# A nanobody against Encephalitozoon POP5

A phenylalanine on one of the target's helices sat at the centre of this site, touched by all three CDR loops of the starting nanobody. The target was POP5 from Encephalitozoon, a protein subunit of ribonucleases P and MRP.

Target sequence: MVRIKARYIVVKLRFEGNGSMPGREMLGSVIRSRVCTDYGIHVLSMVGSLVVVEYLPHNQVAVVRCDAPACKYVLFTIATIGEVSDLKCSMSVLWVSGILKRAMRRILRYVEKERVRK

Starting nanobody: QVQLVESGGGVVQAGGSLRLSCAASGSNIRIKQRAWYRQAPGNVRRLVAAIDINTGELNYEDSVRGRFTISRDNAENTVSLQMNSLKPEDTAIYYCNVVWAREGSSELHGSWGQGTQVTVSS

Structure prediction before any mutation:
């Protein structure tokens, strides 16, 4: 296979405190920076395509796209993040898909469950 | 829920050695990665060494490569960090970390120990 496949990571975010929520580009930049800091220069070439493709800050959920070879490092990094832009934040991975539509469906189900849960 | 307990920190002269240990506990979990991070005063917490439990792949921060060794016990419930040729720059609070999932779930979570101080004096 000469084409690198993408992965779509559905991320649950829990922000604490009264600060402003980070924007989509800041969230992506923090994740990319932390992957590079944690795993070094050889991962840098694999995370250049990392981007937040969907972000619902009110619902505290996002979808992160990365190349498949980088995915495990991105997953491990996301699970270790404790702040974004000085705002305390914990993250967890809800689901991983090779198909964007499936990741988007998972976000919609998550949002619907939170609305009903009260 | 995964709980982590670090031990083995302390004060040591430059050039000396320390061995950190971290025990993990929890039921119905699958461990994906074990790692050590450190946080020096005024800095963010950064990865020192990690081991991918499934593949055995090791990752080290460049400044510790060749001096530090991460290893795990046969039971996979304890991970150690052997730190040799210690430098004052290695002074930090060292935290063990685990990335894990519950059995039957694809959700990934991270858990942290309380930290153990390592101080390297000149």
């Amino acid at each position: 296979m000469v084409r690198i496949k993408a992965r779509y990571i559905v991320v649950k975010l829990r922000f604490e405190g009264n600060g402003s929520m980070p924007g989509r580009e800041m969230l992506g930049s923090v994740i990319r920076s932390r992957v590079c800091t944690d795993y070094g220069i050889h991962v840098l070439s694999m995370v250049g395509s990392l981007v937040v493709v969907e972000y619902l800050p009110h619902n505290q959920v996002a979808v992160v796209r990365c190349d498949a070879p980088a995915c495990k490092y991105v997953l491990f990094t996301i699970a270790t993040i404790g702040e974004v832009s000085d705002l305390k934040c914990s993250m967890s991975v809800l689901w991983v898909s090779g198909i964007l539509k499936r990741a988007m469906r998972r976000i919609l189900r998550y949002v619907e469950k939170e609305r009903v849960r009260k | 829920q995964v709980q982590l307990v670090e031990s083995g920190g302390g004060v040591v002269q430059a050039g000396g050695s320390l061995r950190l240990s971290c025990a993990a506990s929890g039921s119905n979990i699958r461990i994906k990665q074990r790692a050590w991070y450190r946080q020096a005063p005024g800095n963010v917490r950064r990865l020192v060494a990690a081991i991918d439990i499934n593949t055995g792949e090791l990752n080290y921060e460049d400044s510790v490569r060749g001096r530090f060794t991460i290893s795990r016990d046969n039971a996979e419930n304890t991970v150690s960090l052997q730190m040799n040729s210690l430098k004052p720059e290695d002074t930090a609070i060292y935290y063990c970390n685990v990335v894990w999932a519950r059995e039957g779930s694809s959700e990934l979570h991270g858990s942290w120990g309380q930290g153990t101080q390592v101080t390297v004096s000149s």

Around that phenylalanine, F76, the target offered helical residues such as Y39, K72 and A79, and a strand running from S92 to W95. Numbering is sequential along each chain and follows no antibody scheme. Every structure and outcome here was computed, and none was measured in a laboratory. Each candidate changed one binder residue in the incumbent, the best design so far.

## 1. K32→R

Predicted binding under K32→R was preserved. In CDR1, lysine and arginine both rested against target F76. The charge and the contact were the same, and with no clear gain the incumbent kept lysine.

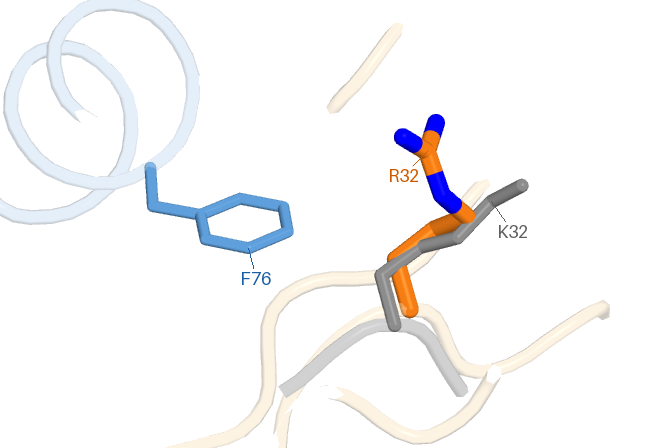
K32→R beside target F76, with the old side chain in gray, the new one in orange and the target in blue. The close-ups each come from a single predicted structure, whose polar contacts are dashed; only those that persist from model to model count as bonds in the text.

## 2. E107→M

The E107→M variant was predicted to perform far worse than the incumbent. This CDR3 glutamate had lain against target L94. Methionine reached target S92 as well, but the pose shifted. The added contact evidently did not make up for losing a charged, polar group.

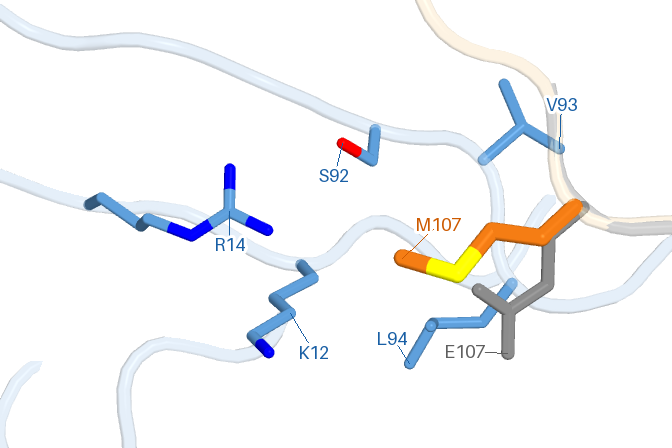
E107→M with target K12, R14, S92, V93 and L94.

## 3. G110→L

Modelled affinity after G110→L stood far below that of the incumbent. The CDR3 glycine had only grazed target A79, and with leucine the binder could not be placed reliably. A bulky side chain may have crowded the helix or distorted the loop.

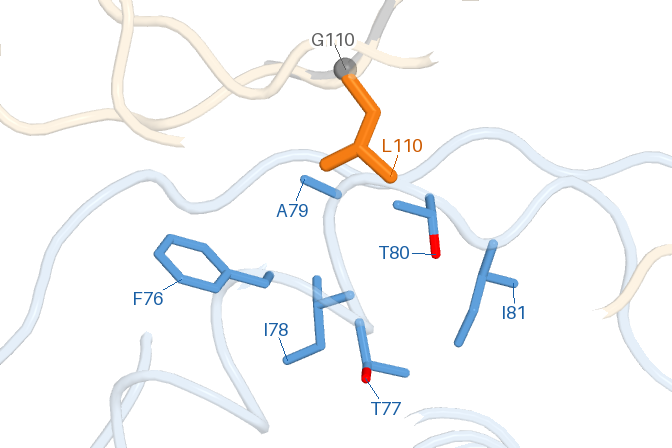
G110→L laid onto the incumbent's pose, with target residues F76 through I81.

## 4. G110→D

With G110→D, the predicted interaction was severely undermined. The binder adopted a different pose, in which the aspartate, instead of lying near target A79, hydrogen-bonded to target S29 and formed a salt bridge with target R32. These contacts probably reflected displacement from a site that could not accommodate the carboxylate.

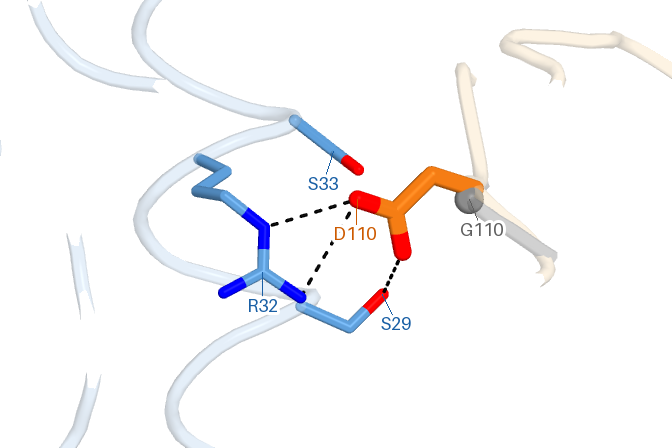
G110→D with target S29, R32 and S33, the old binder laid onto the new pose.

## 5. K32→H

Relative to the incumbent, K32→H kept computed affinity at baseline. Histidine leaned on target F76 just as lysine and arginine had, suggesting that this contact tolerated several shapes. Lysine stayed.

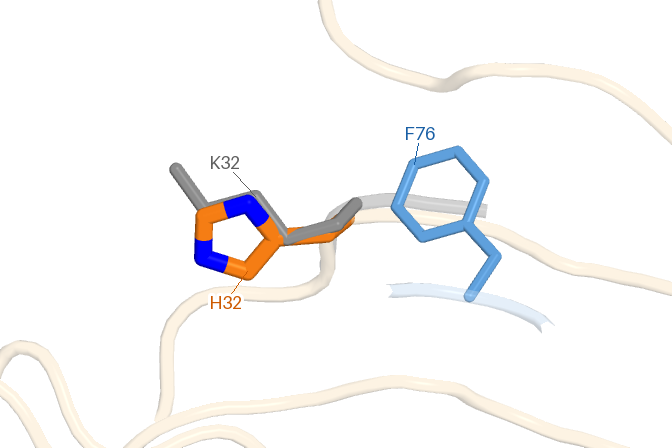
K32→H beside target F76.

## 6. G110→S

What G110→S produced was much weaker predicted binding. Glycine's glancing contact with target A79 gave way to a complex with no dependable pose. Since serine is small, either space was very limited or the loop relied on glycine's backbone freedom.

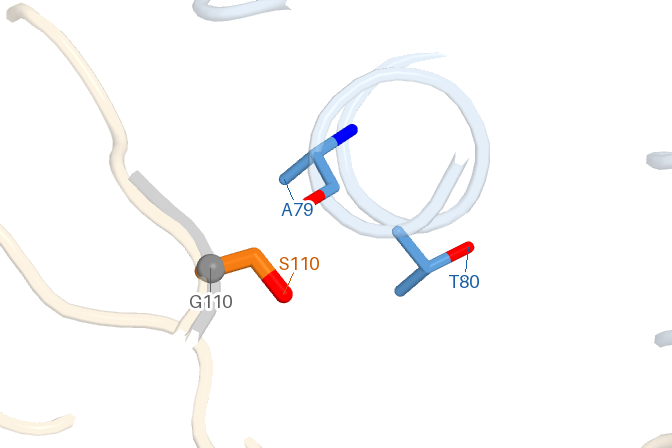
G110→S laid onto the incumbent's pose, near target A79 and T80.

## 7. G110→N

Modelled binding under G110→N was badly impaired. Again, replacing the glycine beside target A79 left the binder's placement uncertain. Asparagine often substitutes for glycine in unusual backbone conformations, so its failure hinted that room mattered here.

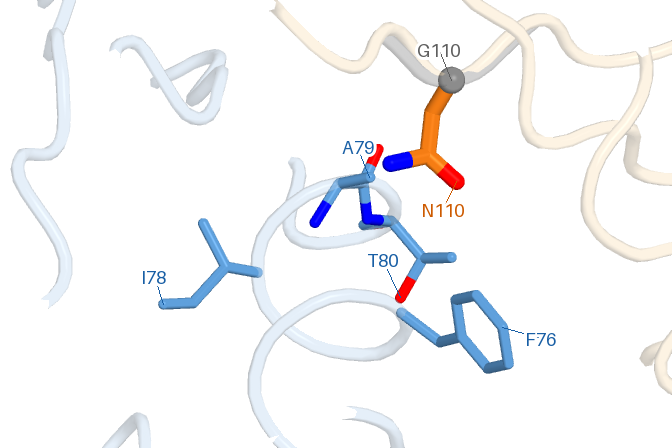
G110→N laid onto the incumbent's pose, with target F76, I78, A79 and T80.

## 8. N59→L

The N59→L variant performed far worse than the incumbent in the prediction. Both residues at this CDR2 position touched target Y39, but with leucine the pose moved. Binder Y37 lost its packing against target T80, and binder D52 against target F76. The small polar amide may have helped seat the wider interface.

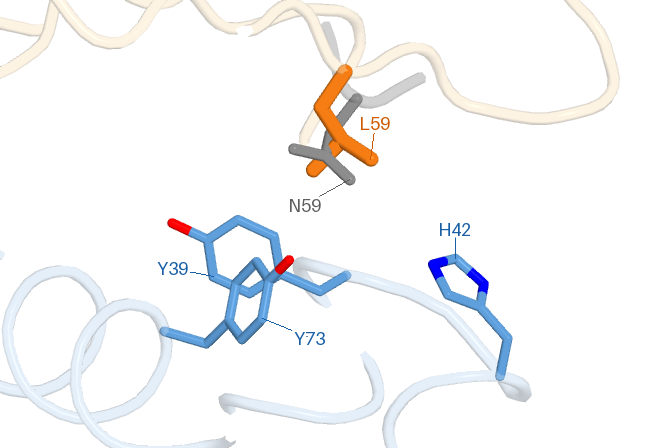
N59→L with target Y39, H42 and Y73.

## 9. Q33→L

Expected affinity after Q33→L fell far below the incumbent's. The CDR1 glutamine had hydrogen-bonded to target Y39 while lying against target F76. Leucine kept only the packing, which pointed to the hydrogen bond as the important loss.

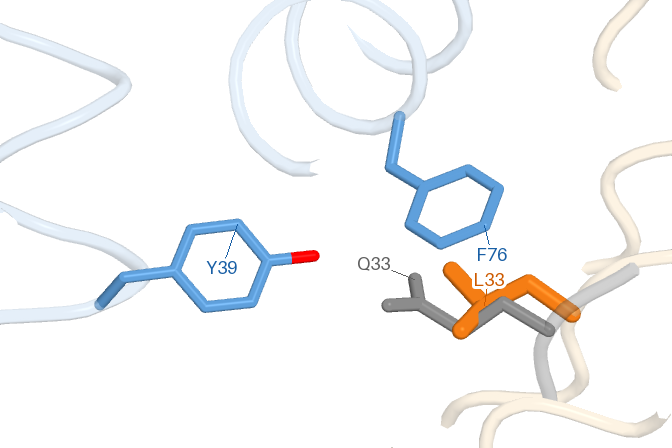
Q33→L with target Y39 and F76.

## 10. D52→G

Owing to D52→G, the modelled interaction was greatly undermined. The CDR2 aspartate had formed a salt bridge with target K72 and pressed against target F76. Glycine scarcely reached that ring, and the binder took another pose, as though the charge pair had been an anchor.

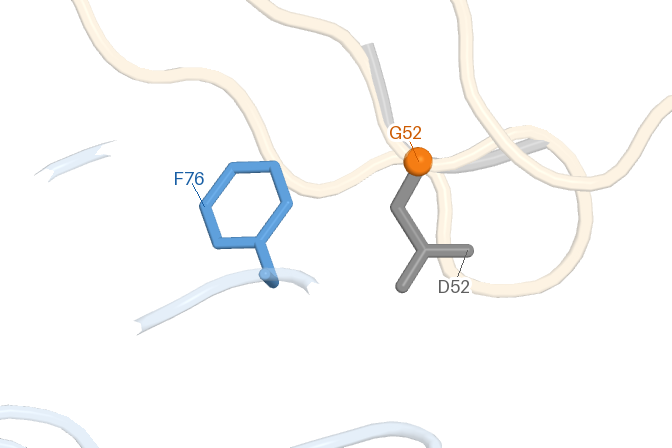
D52→G near target F76, the old binder laid onto the new pose.

## 11. D52→Q

With the incumbent as the baseline, D52→Q sharply lowered predicted affinity. No trustworthy pose emerged. Glutamine is polar but longer and neutral, so it could not reproduce the salt bridge to target K72. Together with the glycine result, this suggested a need for a short acidic side chain.

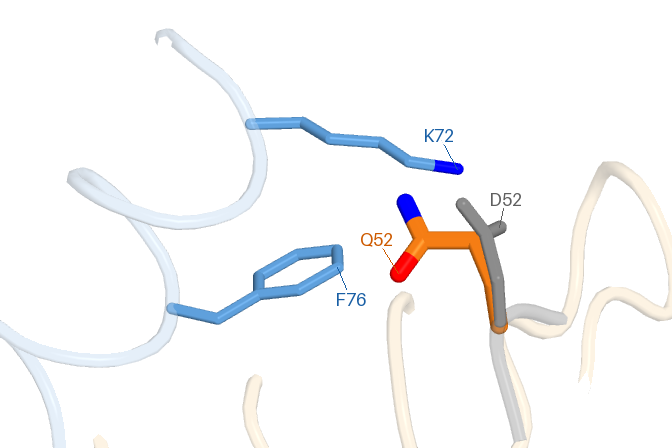
D52→Q laid onto the incumbent's pose, with target K72 and F76.

## 12. S106→M

S106→M produced tighter predicted binding. The CDR3 serine had only brushed target V93, L94 and W95, whereas methionine settled against W95. Its flexible, sulfur-containing side chain suits an aromatic face, which probably explained the gain. This candidate became the incumbent, and M106 was carried forward.

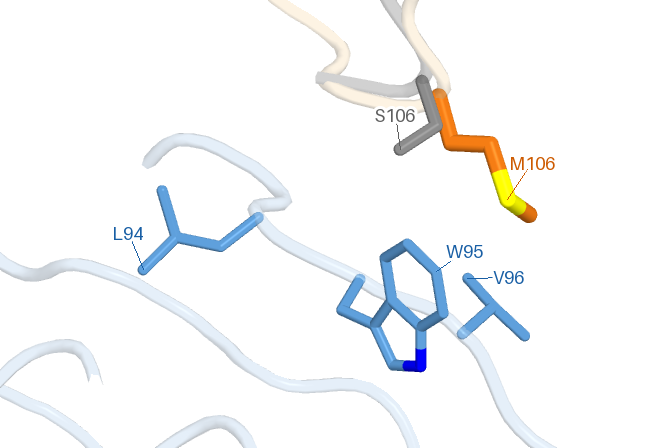
S106→M with target L94, W95 and V96.

## 13. E107→Q

Computed binding under E107→Q was impaired. Glutamine lay against target L94 as glutamate had, so the contacts did not explain the decline. Both replacements tried here removed a negative charge, and attraction to a nearby basic residue, such as target R106, may have mattered. Glutamate was retained.

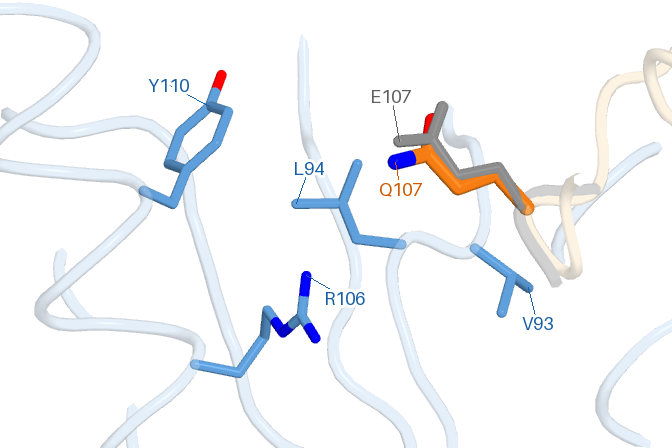
E107→Q with target V93, L94, R106 and Y110.

## 14. Q33→R

The Q33→R variant was predicted to perform better than the incumbent. Arginine kept both the hydrogen bond to target Y39 and the packing against target F76. Elsewhere, binder Y37 lost contact with target T80, and binder L47 lost a backbone hydrogen bond to target D38, so the contacts alone did not account for the gain. A guanidinium group may simply have suited these aromatic neighbours better than an amide. R33 joined M106 in the new incumbent.

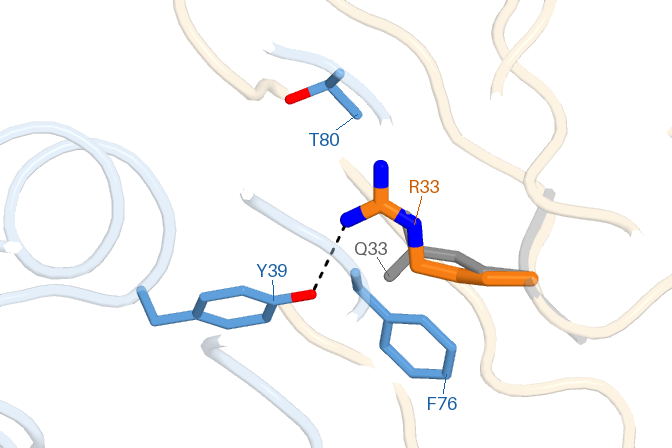
Q33→R with target Y39, F76 and T80.

## 15. R33→Y

Predicted affinity after R33→Y stood far below that of the incumbent. Where arginine had engaged target Y39 and F76, tyrosine gave no reliable arrangement. Its hydroxyl can form hydrogen bonds, but its rigid ring probably could not fit where flexible glutamine and arginine had.

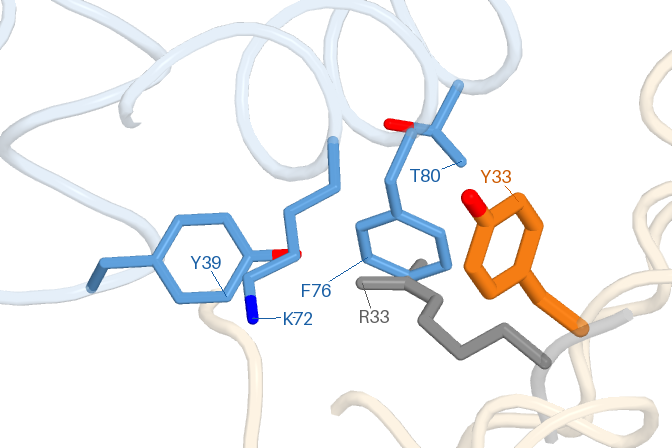
R33→Y with target Y39, K72, F76 and T80.

## 16. L108→P

With L108→P, the computed interaction was deeply undermined. This CDR3 leucine had nestled against target L75 and V93 and made a backbone-to-backbone hydrogen bond with V93. The proline variant could not be positioned with confidence. Proline lacks an amide hydrogen and restricts the backbone, so it likely disrupted pairing with the strand as well as the packing.

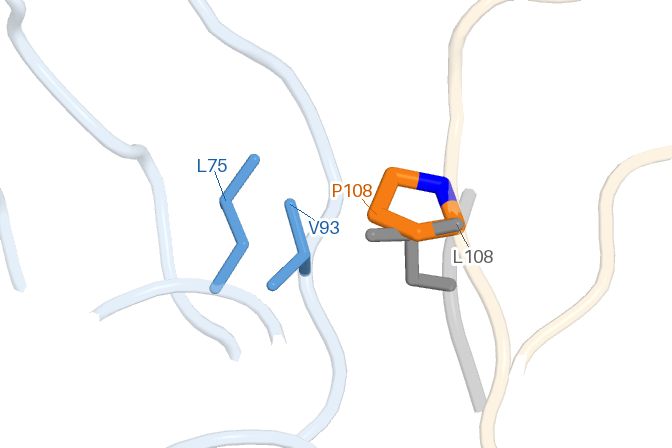
L108→P with target L75 and V93.

## 17. G110→T

Compared with the incumbent, G110→T lowered modelled affinity. Threonine made fuller contact with target A79 than glycine had, but binder Y37 lost its hydrogen bond and packing with target D38, and binder D52 came off target F76. Making room for the side chain apparently loosened other contacts. The penalty was milder than for the other replacements of this glycine, though those were made before M106 and R33 were present. Glycine stayed.

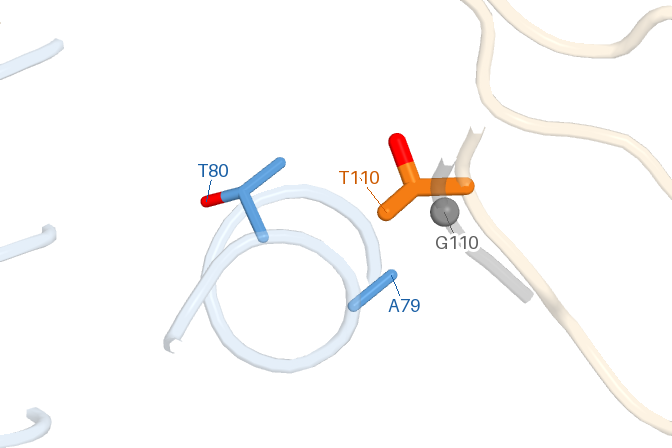
G110→T with target A79 and T80.

## The final design and what the target wanted

The best design was S106→M + Q33→R, predicted to bind far better than the starting nanobody, with a confidently modelled interface.

Final sequence: QVQLVESGGGVVQAGGSLRLSCAASGSNIRIKRRAWYRQAPGNVRRLVAAIDINTGELNYEDSVRGRFTISRDNAENTVSLQMNSLKPEDTAIYYCNVVWAREGSMELHGSWGQGTQVTVSS

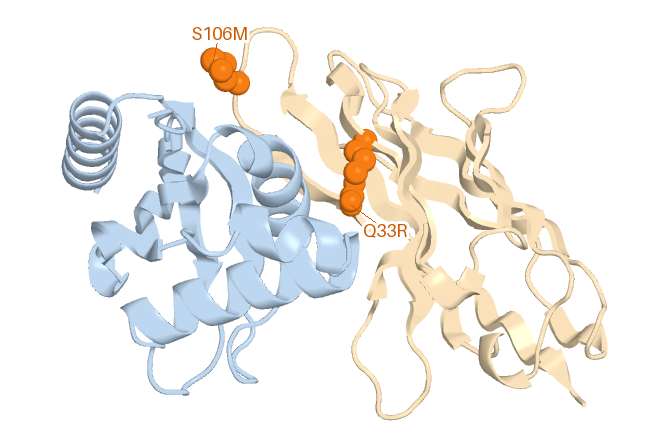
The final complex, with the target in pale blue, the binder in pale orange and the changed side chains, R33 and M106, as orange spheres.

On the target's helices, the predictions favored a flexible hydrogen-bonding residue at binder position 33, preferably arginine, to engage target Y39 and F76. They also favored binder D52 opposite target K72, and binder N59 beside target Y39. Binder E57 and V99 and the framework residues Y37, R46, L47 and W112 made further contacts but were never varied.

Along the target's strand, the predictions favored methionine at binder position 106 against target W95, glutamate at 107, and leucine at 108 with its backbone bonded to target V93. Binder position 32 accepted lysine, arginine or histidine, whereas 110 preferred glycine to every replacement tried. The changes to avoid in the binder, by these predictions, were a side chain at 110, loss of the acid at 52 or 107, leucine or tyrosine at 33, leucine at 59, and proline at 108.